Target: probable septum site-determining protein MinC, from a hydrothermal vent metagenome.

Target sequence: MQTKQYSVKVFEVNVVDEEQTLAFFEKNYVFFRKHLISLHGRVTSKIESYLKEKQLTYIIGAKLHPTKEQKSAAPTSSEVEDNLKVIDKLVRSGQELKIKGDLLLLNRVNSGGTIDIDGNLIVTQIVEGSIRCRGKFMMLKASPKANIVFNDVEVDNRYLQERLNRVDLQEDEIRITPVLKETSWV

Starting binder sequence: NLFLRLAFSSPENKEEVPDIASGIESYLKYLIEQGSPEEREEYEELLEDVREEGKETYEKFEIEEELNQ

Modelled complex:
Amino acid sequence: MQTKQYSVKVFEVNVVDEEQTLAFFEKNYVFFRKHLISLHGRVTSKIESYLKEKQLTYIIGAKLHPTKEQKSAAPTSSEVEDNLKVIDKLVRSGQELKIKGDLLLLNRVNSGGTIDIDGNLIVTQIVEGSIRCRGKFMMLKASPKANIVFNDVEVDNRYLQERLNRVDLQEDEIRITPVLKETSWV
Amino acid sequence: NLFLRLAFSSPENKEEVPDIASGIESYLKYLIEQGSPEEREEYEELLEDVREEGKETYEKFEIEEELNQ
């Protein structure tokens, strides 16, 4: 008897609506070309035919035991499973986001909005409010109105205007480096 | 990956796409520097996926701009 052992990434889907599921895979199937797709719920033959047409590997109704899943009675460990939190909503005036891990914010921070984060921060649109970040780096662009504090050091946001910049500490000094576009399609 | 779909569905125009791609790429490069060999392979694959999704999203906006002229 010969055996092989290797690991495969699993993408788990609880199917509720056939059309919504098909639309999702039609847009995103390329991202799962190296995944095992684990289907649950209202899986139909049409969904299976589509996955087979796109040469995606799937199973139905399997009970898998992920190696990093914690089954303790502890109230929450979802942030441990999501190393990077993603938020697509703007931070409004008067709102404060408190994040323990890393954050990707796909929107802006308005004047009067605050982010207080223990991990790394990426904001893809303008920051006009306040940032307190204690991570190893952050990436953002900021208006002159912003108040940016990185590891207890106030950042001169005049160097953060007009483009996305990486901010980190080098020997207790703020280092600001432009984020260069490394793609050939722009 | 679901987070890539969310990330690249958020832009409203083509000029926003490079910032999203560059931000995610920079974060992945940071993870690659700190990861084990197995983790690096996963993040390197995701890095390629970010580049492909960014390109497709950018080109989609270019087509839409052409059609609206």

All structures and effects below are computed predictions, judged at the binding interface, rather than measurements.

## Round 1

With P18R/Y30F, both in binder helix 2, predicted affinity falls. P18 rests against target K181, W185 and V186, and Y30 against target K136 and F137. Arginine brings positive charge near a lysine and phenylalanine lacks the hydroxyl, but the variant cannot be placed reliably enough to blame either. The starting design remains the parent sequence.

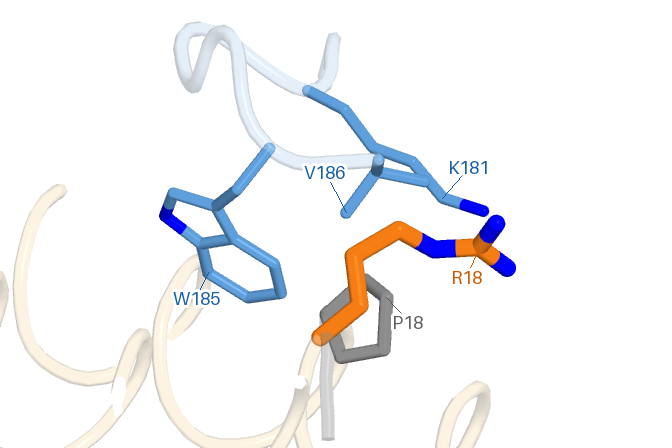
P18R beside target K181, W185 and V186, with the old side chain gray, the new one orange and target residues blue. Each close-up shows one of several predicted models, with close polar atoms joined by dashes; a bond that most other predictions lack is treated as absent in the text.

## Round 2

The modelled interface deteriorates with L2V/V17D/Y58M. L2, in helix 1, touches target F24, while V17 in helix 2 and Y58 in helix 3 both meet target W185. Putting a charge and losing a ring beside that tryptophan may be costly, though the new binding geometry is uncertain.

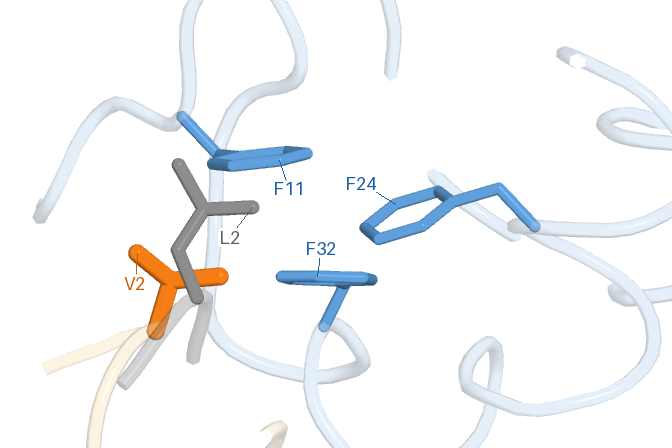
L2V with target F11, F24 and F32.

## Round 3

Q34R/E45V is inferior by the score. Q34, in helix 2, only grazes target K136, and E45, in helix 3, has no lasting partner. The variant docks ambiguously, and such sparse contacts do not explain the loss.

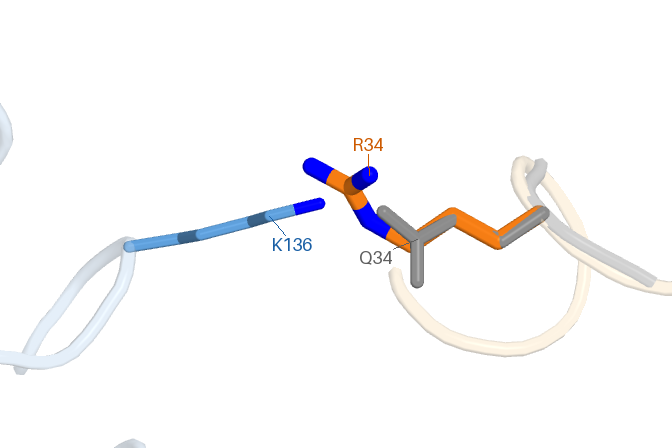
Q34R near target K136.

## Round 4

Predicted affinity is lower for L2I/E45Q. Isoleucine keeps the side chain facing target F24 hydrophobic but changes its branching, while glutamine neutralizes a position away from the target. No dependable pose separates their effects.

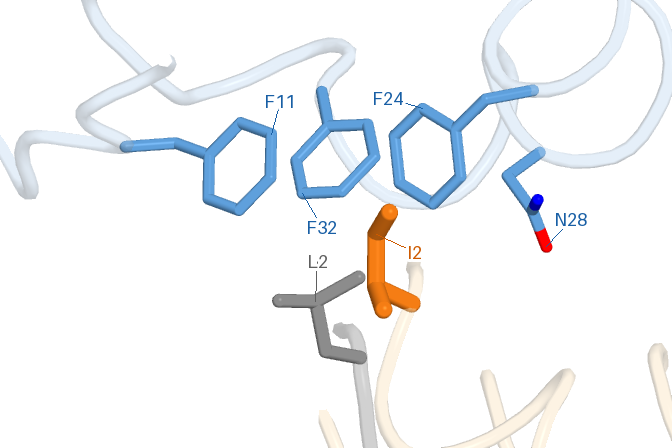
L2I with target F11, F24, N28 and F32.

## Round 5

F3V/E25F/Y43F makes predicted affinity fall sharply. F3, in helix 1, lies on target V86; E25, in helix 2, sits near the like-charged target E182; and Y43, in helix 3, makes no regular contact. Shrinking F3 may outweigh any relief of repulsion, but the variant's placement is unresolved.

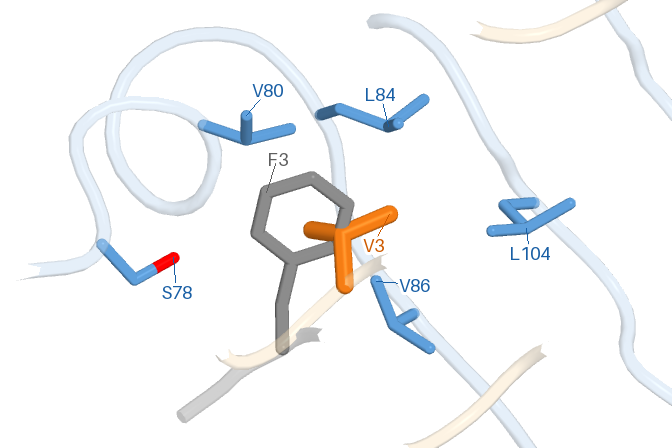
F3V with target V80, L84, V86 and L104.

## Round 6

For L2Y/K55V, the modelled interface deteriorates, and the pose is doubtful. Tyrosine adds bulk beside target F24, and valine removes the long helix 3 side chain that lies along target W185. Every replacement of L2 has come with other changes, so its own preference stays unknown.

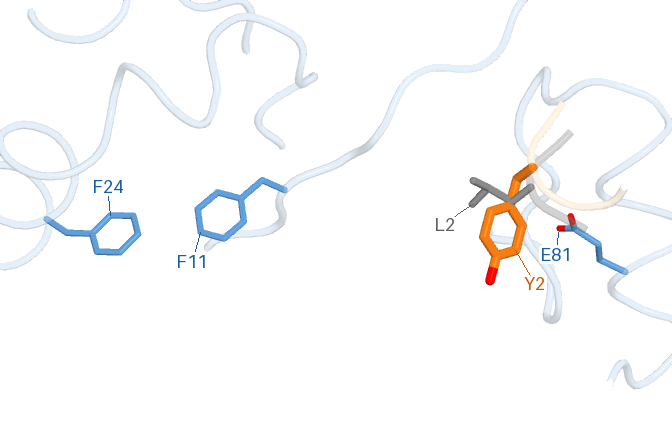
L2Y with target F11, F24 and E81.

## Round 7

Predicted affinity falls with L6Y/E16Q. L6, in helix 1, contacts target V86 and D88, while E16, in helix 2, brushes target Q125. A large ring might fit poorly at position 6, although the complex is too uncertain to show it.

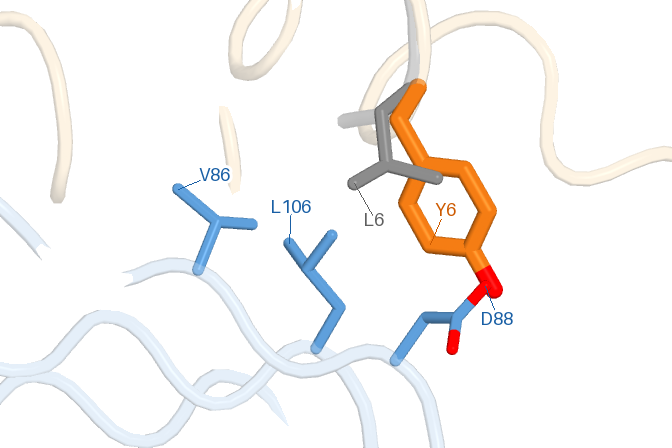
L6Y with target V86, D88 and L106.

## Round 8

S10F/Q34W/E42D, one replacement in each helix, is inferior by the score. The new rings replace polar residues that only skim target L106 and K136, and E42 has no stable partner. Added bulk yields no trustworthy pose, so the parent sequence is still the starting design.

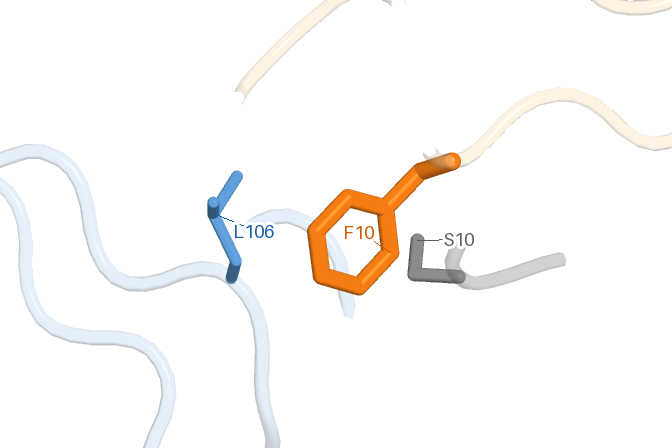
S10F beside target L106.

## Round 9

With L6E/I24L, predicted affinity rises substantially. Position 6 leaves target V86 and D88, and its glutamate ends up near target E81, also negative. L24, in helix 2, keeps isoleucine's hydrophobic contact with target L104. Elsewhere, A7 loses target L106, P18 loses target W185, and E39 approaches the like-charged target E79.

These contacts do not explain the gain. Leucine may fit L104 better or favor the helix, but neither replacement is tested alone. Both enter the parent sequence.

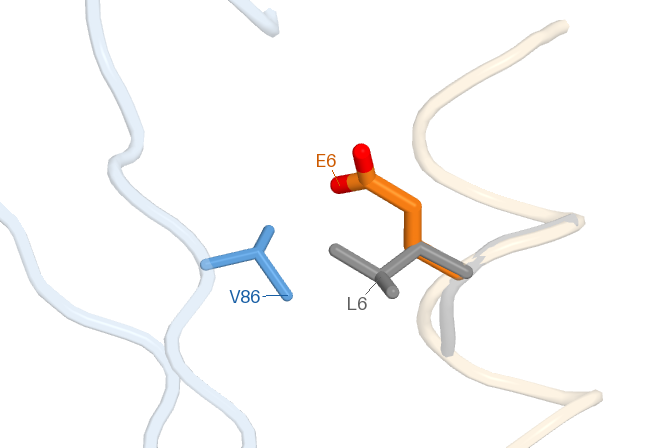
L6E near target V86.

## Round 10

S26I/K60I leaves predicted affinity essentially unchanged. The binder shifts: position 26, in helix 2, moves from target M139 to F137 and V179, and position 60, in helix 3, from target Y29 to F32. E59 and I63 gain target F31, and I63 also target N28. However, D19 loses its salt bridge to target K141, and Y27 leaves target F137. Gains and losses appear to cancel, and the pair is not kept.

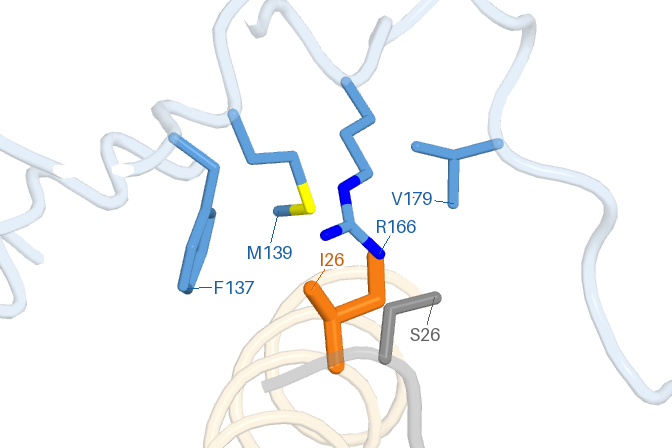
S26I with target F137, M139 and V179.

## Round 11

The modelled interface deteriorates badly with F8L/Y27L, and no credible pose emerges. F8, in helix 1, has no consistent target contact. Y27, in helix 2, nestles among target L84, D102, I122 and F137 and hydrogen-bonds to D102. Leucine supplies neither ring nor hydroxyl, making Y27L the likelier cause, although F8 could support the binder's fold.

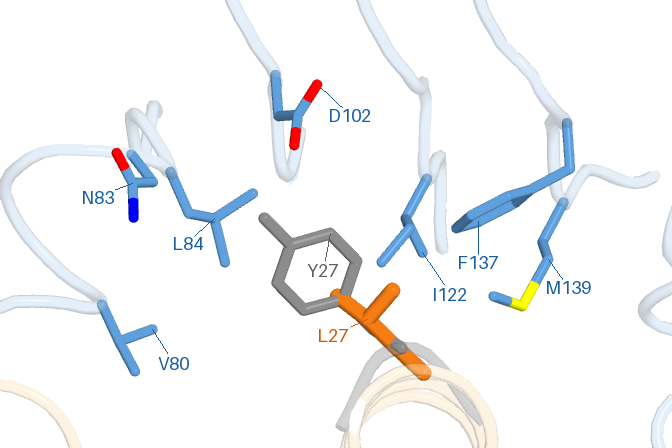
Y27L with target L84, D102, I122 and F137.

## Round 12

Predicted affinity is much lower for R5K/D19G. R5, in helix 1, leans on target F31. D19, in helix 2, forms a salt bridge with target K141 and touches target L164. Lysine preserves charge, whereas glycine removes the side chain and tends to loosen helices. That makes D19G the more plausible culprit, but the variant's position cannot be trusted.

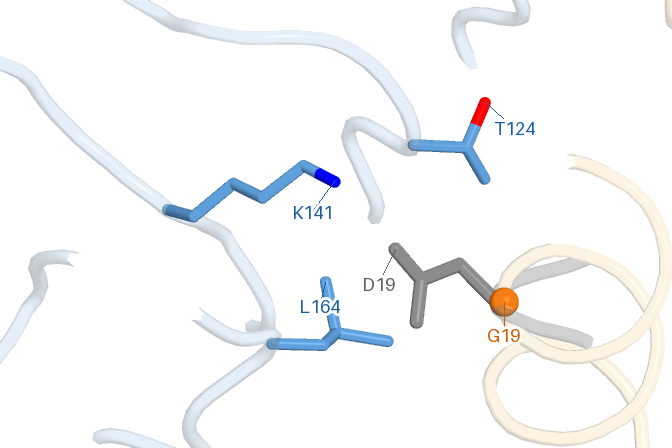
D19G with target T124, K141 and L164.

## Round 13

E12K/K29R/K60R is superior by the score. Loop position 12 stays clear of the target. In helix 2, R29 lacks the salt bridge K29 made with target E182, and in helix 3, position 60 trades target Y29 for a glancing contact with F31.

The binder shifts, and R51 also loses its bridge to target E182, but E53 and E56 both form salt bridges with target K9. The benefit may come from this reseating of helix 3, with no single replacement demonstrably responsible. All three join the parent sequence.

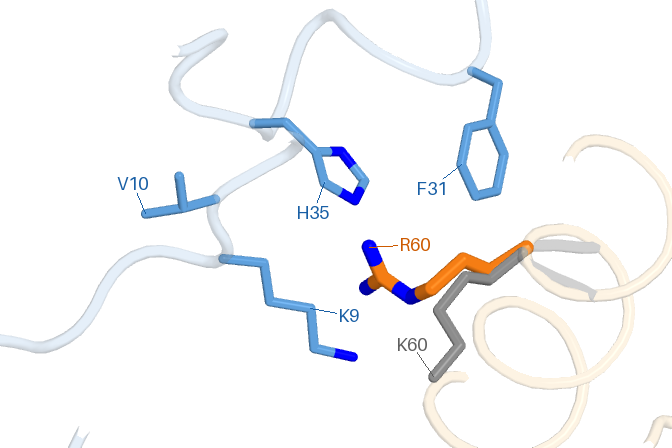
K60R with target K9, F31 and H35.

## Round 14

Predicted affinity falls with E42H/L46Y/Y58V, all in helix 3. Position 42 loses faint contacts with target S78 and E79. Position 46 exchanges hydrophobic target V80 for polar S78, and V58 keeps target W185 but no longer reaches V186. F3 gains target V86, yet P18 loses target V186 and L2 its backbone hydrogen bond to target E81. Thinner hydrophobic coverage may explain the result, and the parent sequence stands.

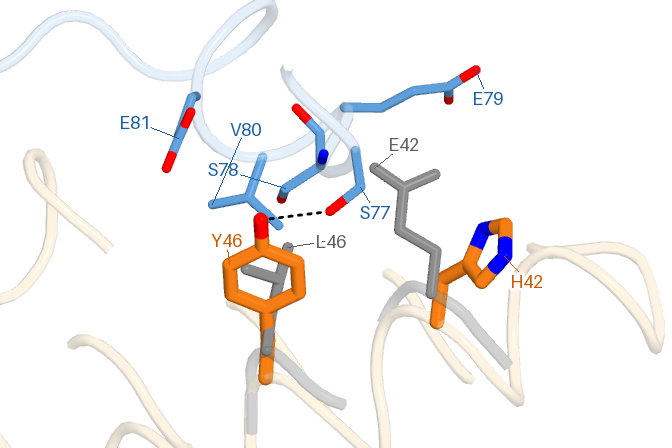
L46Y and E42H with target S78, E79 and V80.

## Round 15

I20V/E56N lowers predicted affinity steeply. V20, in helix 2, retains isoleucine's contacts with target L106 and T124. In helix 3, the shorter, neutral N56 gives up the salt bridge to target K9 and the contact with F31. I63 also loses target N28 and F31, while S10 gains a hydrogen bond to the backbone of target L106. This suggests E56 anchors helix 3, though the smaller valine may contribute. Neither is kept.

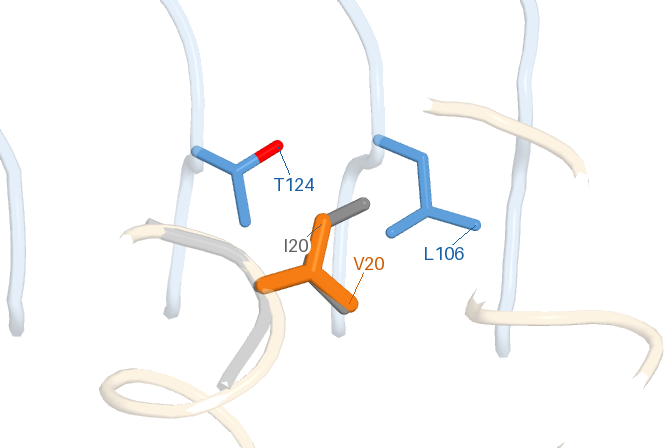
I20V with target L106 and T124.

## Round 16

The modelled interface improves with F3R/A7I, both in helix 1. Alanine 7 touches only target L106, whereas isoleucine spans target V86, L104 and L106, a hydrophobic patch suited to a larger nonpolar group. R3 stays against target E81, whose charge it complements, but loses F3's contact with target V80. The backbone hydrogen bonds from positions 2 and 3 to E81 disappear, and R5 settles against target K9. Better filling of the patch plausibly helps, though the replacements are not separated. Both are kept.

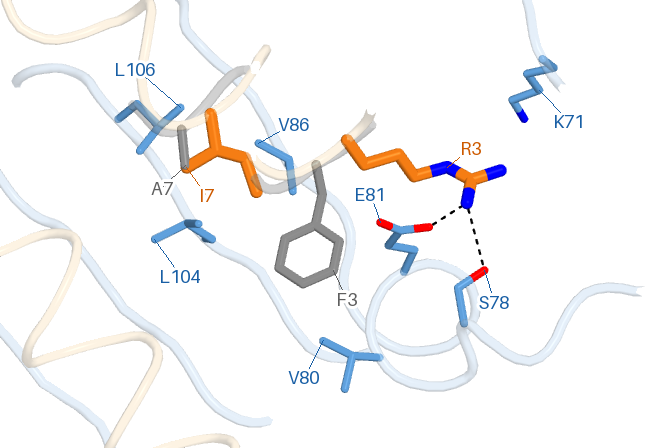
F3R and A7I with target V80, E81, V86, L104 and L106.

## The resulting design

The best design carries F3R/L6E/A7I/E12K/I24L/K29R/K60R. Its modelled interface is confidently placed and far superior to the start by the score.

Final sequence: NLRLREIFSSPKNKEEVPDIASGLESYLRYLIEQGSPEEREEYEELLEDVREEGKETYERFEIEEELNQ

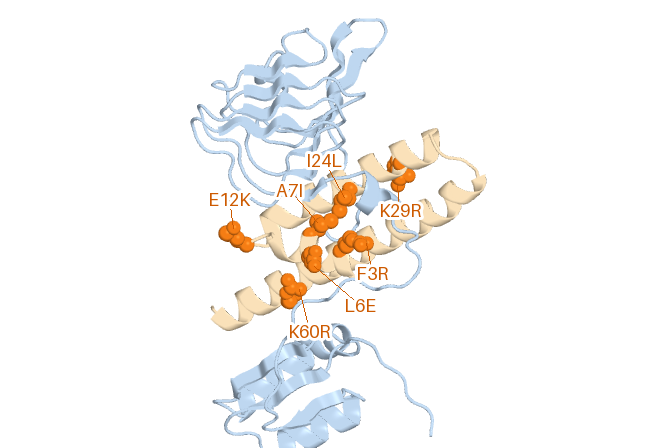
The whole complex, with the target pale blue, the binder pale orange and side chains differing from the start as orange spheres.

## What the predictions favor

Although replacements were only tested in groups, the predictions favor aliphatic side chains at binder positions 7, 20 and 24, covering target V86, L104 and L106. They favor a tyrosine at 27, whose ring meets target L84, I122 and F137 while its hydroxyl can bond to D102. Binder V17, A21, K55 and Y58 surround target W185, L46 covers target V80, and I63 lies among target F24, F31 and F32, all offering nonpolar surface.

Acidic residues at binder 19, 53 and 56 suit target K141 and K9. Binder R29 pairs with target E182 in the final model, as does binder E66 with target K27.

The clearest things to avoid are removing the ring at 27, stripping the charge from 19 or 56, and shrinking 58, each part of a variant with lower predicted affinity. Extra hydrophobic bulk is no general remedy: rings at the marginal positions 10 and 34 bring no predicted gain.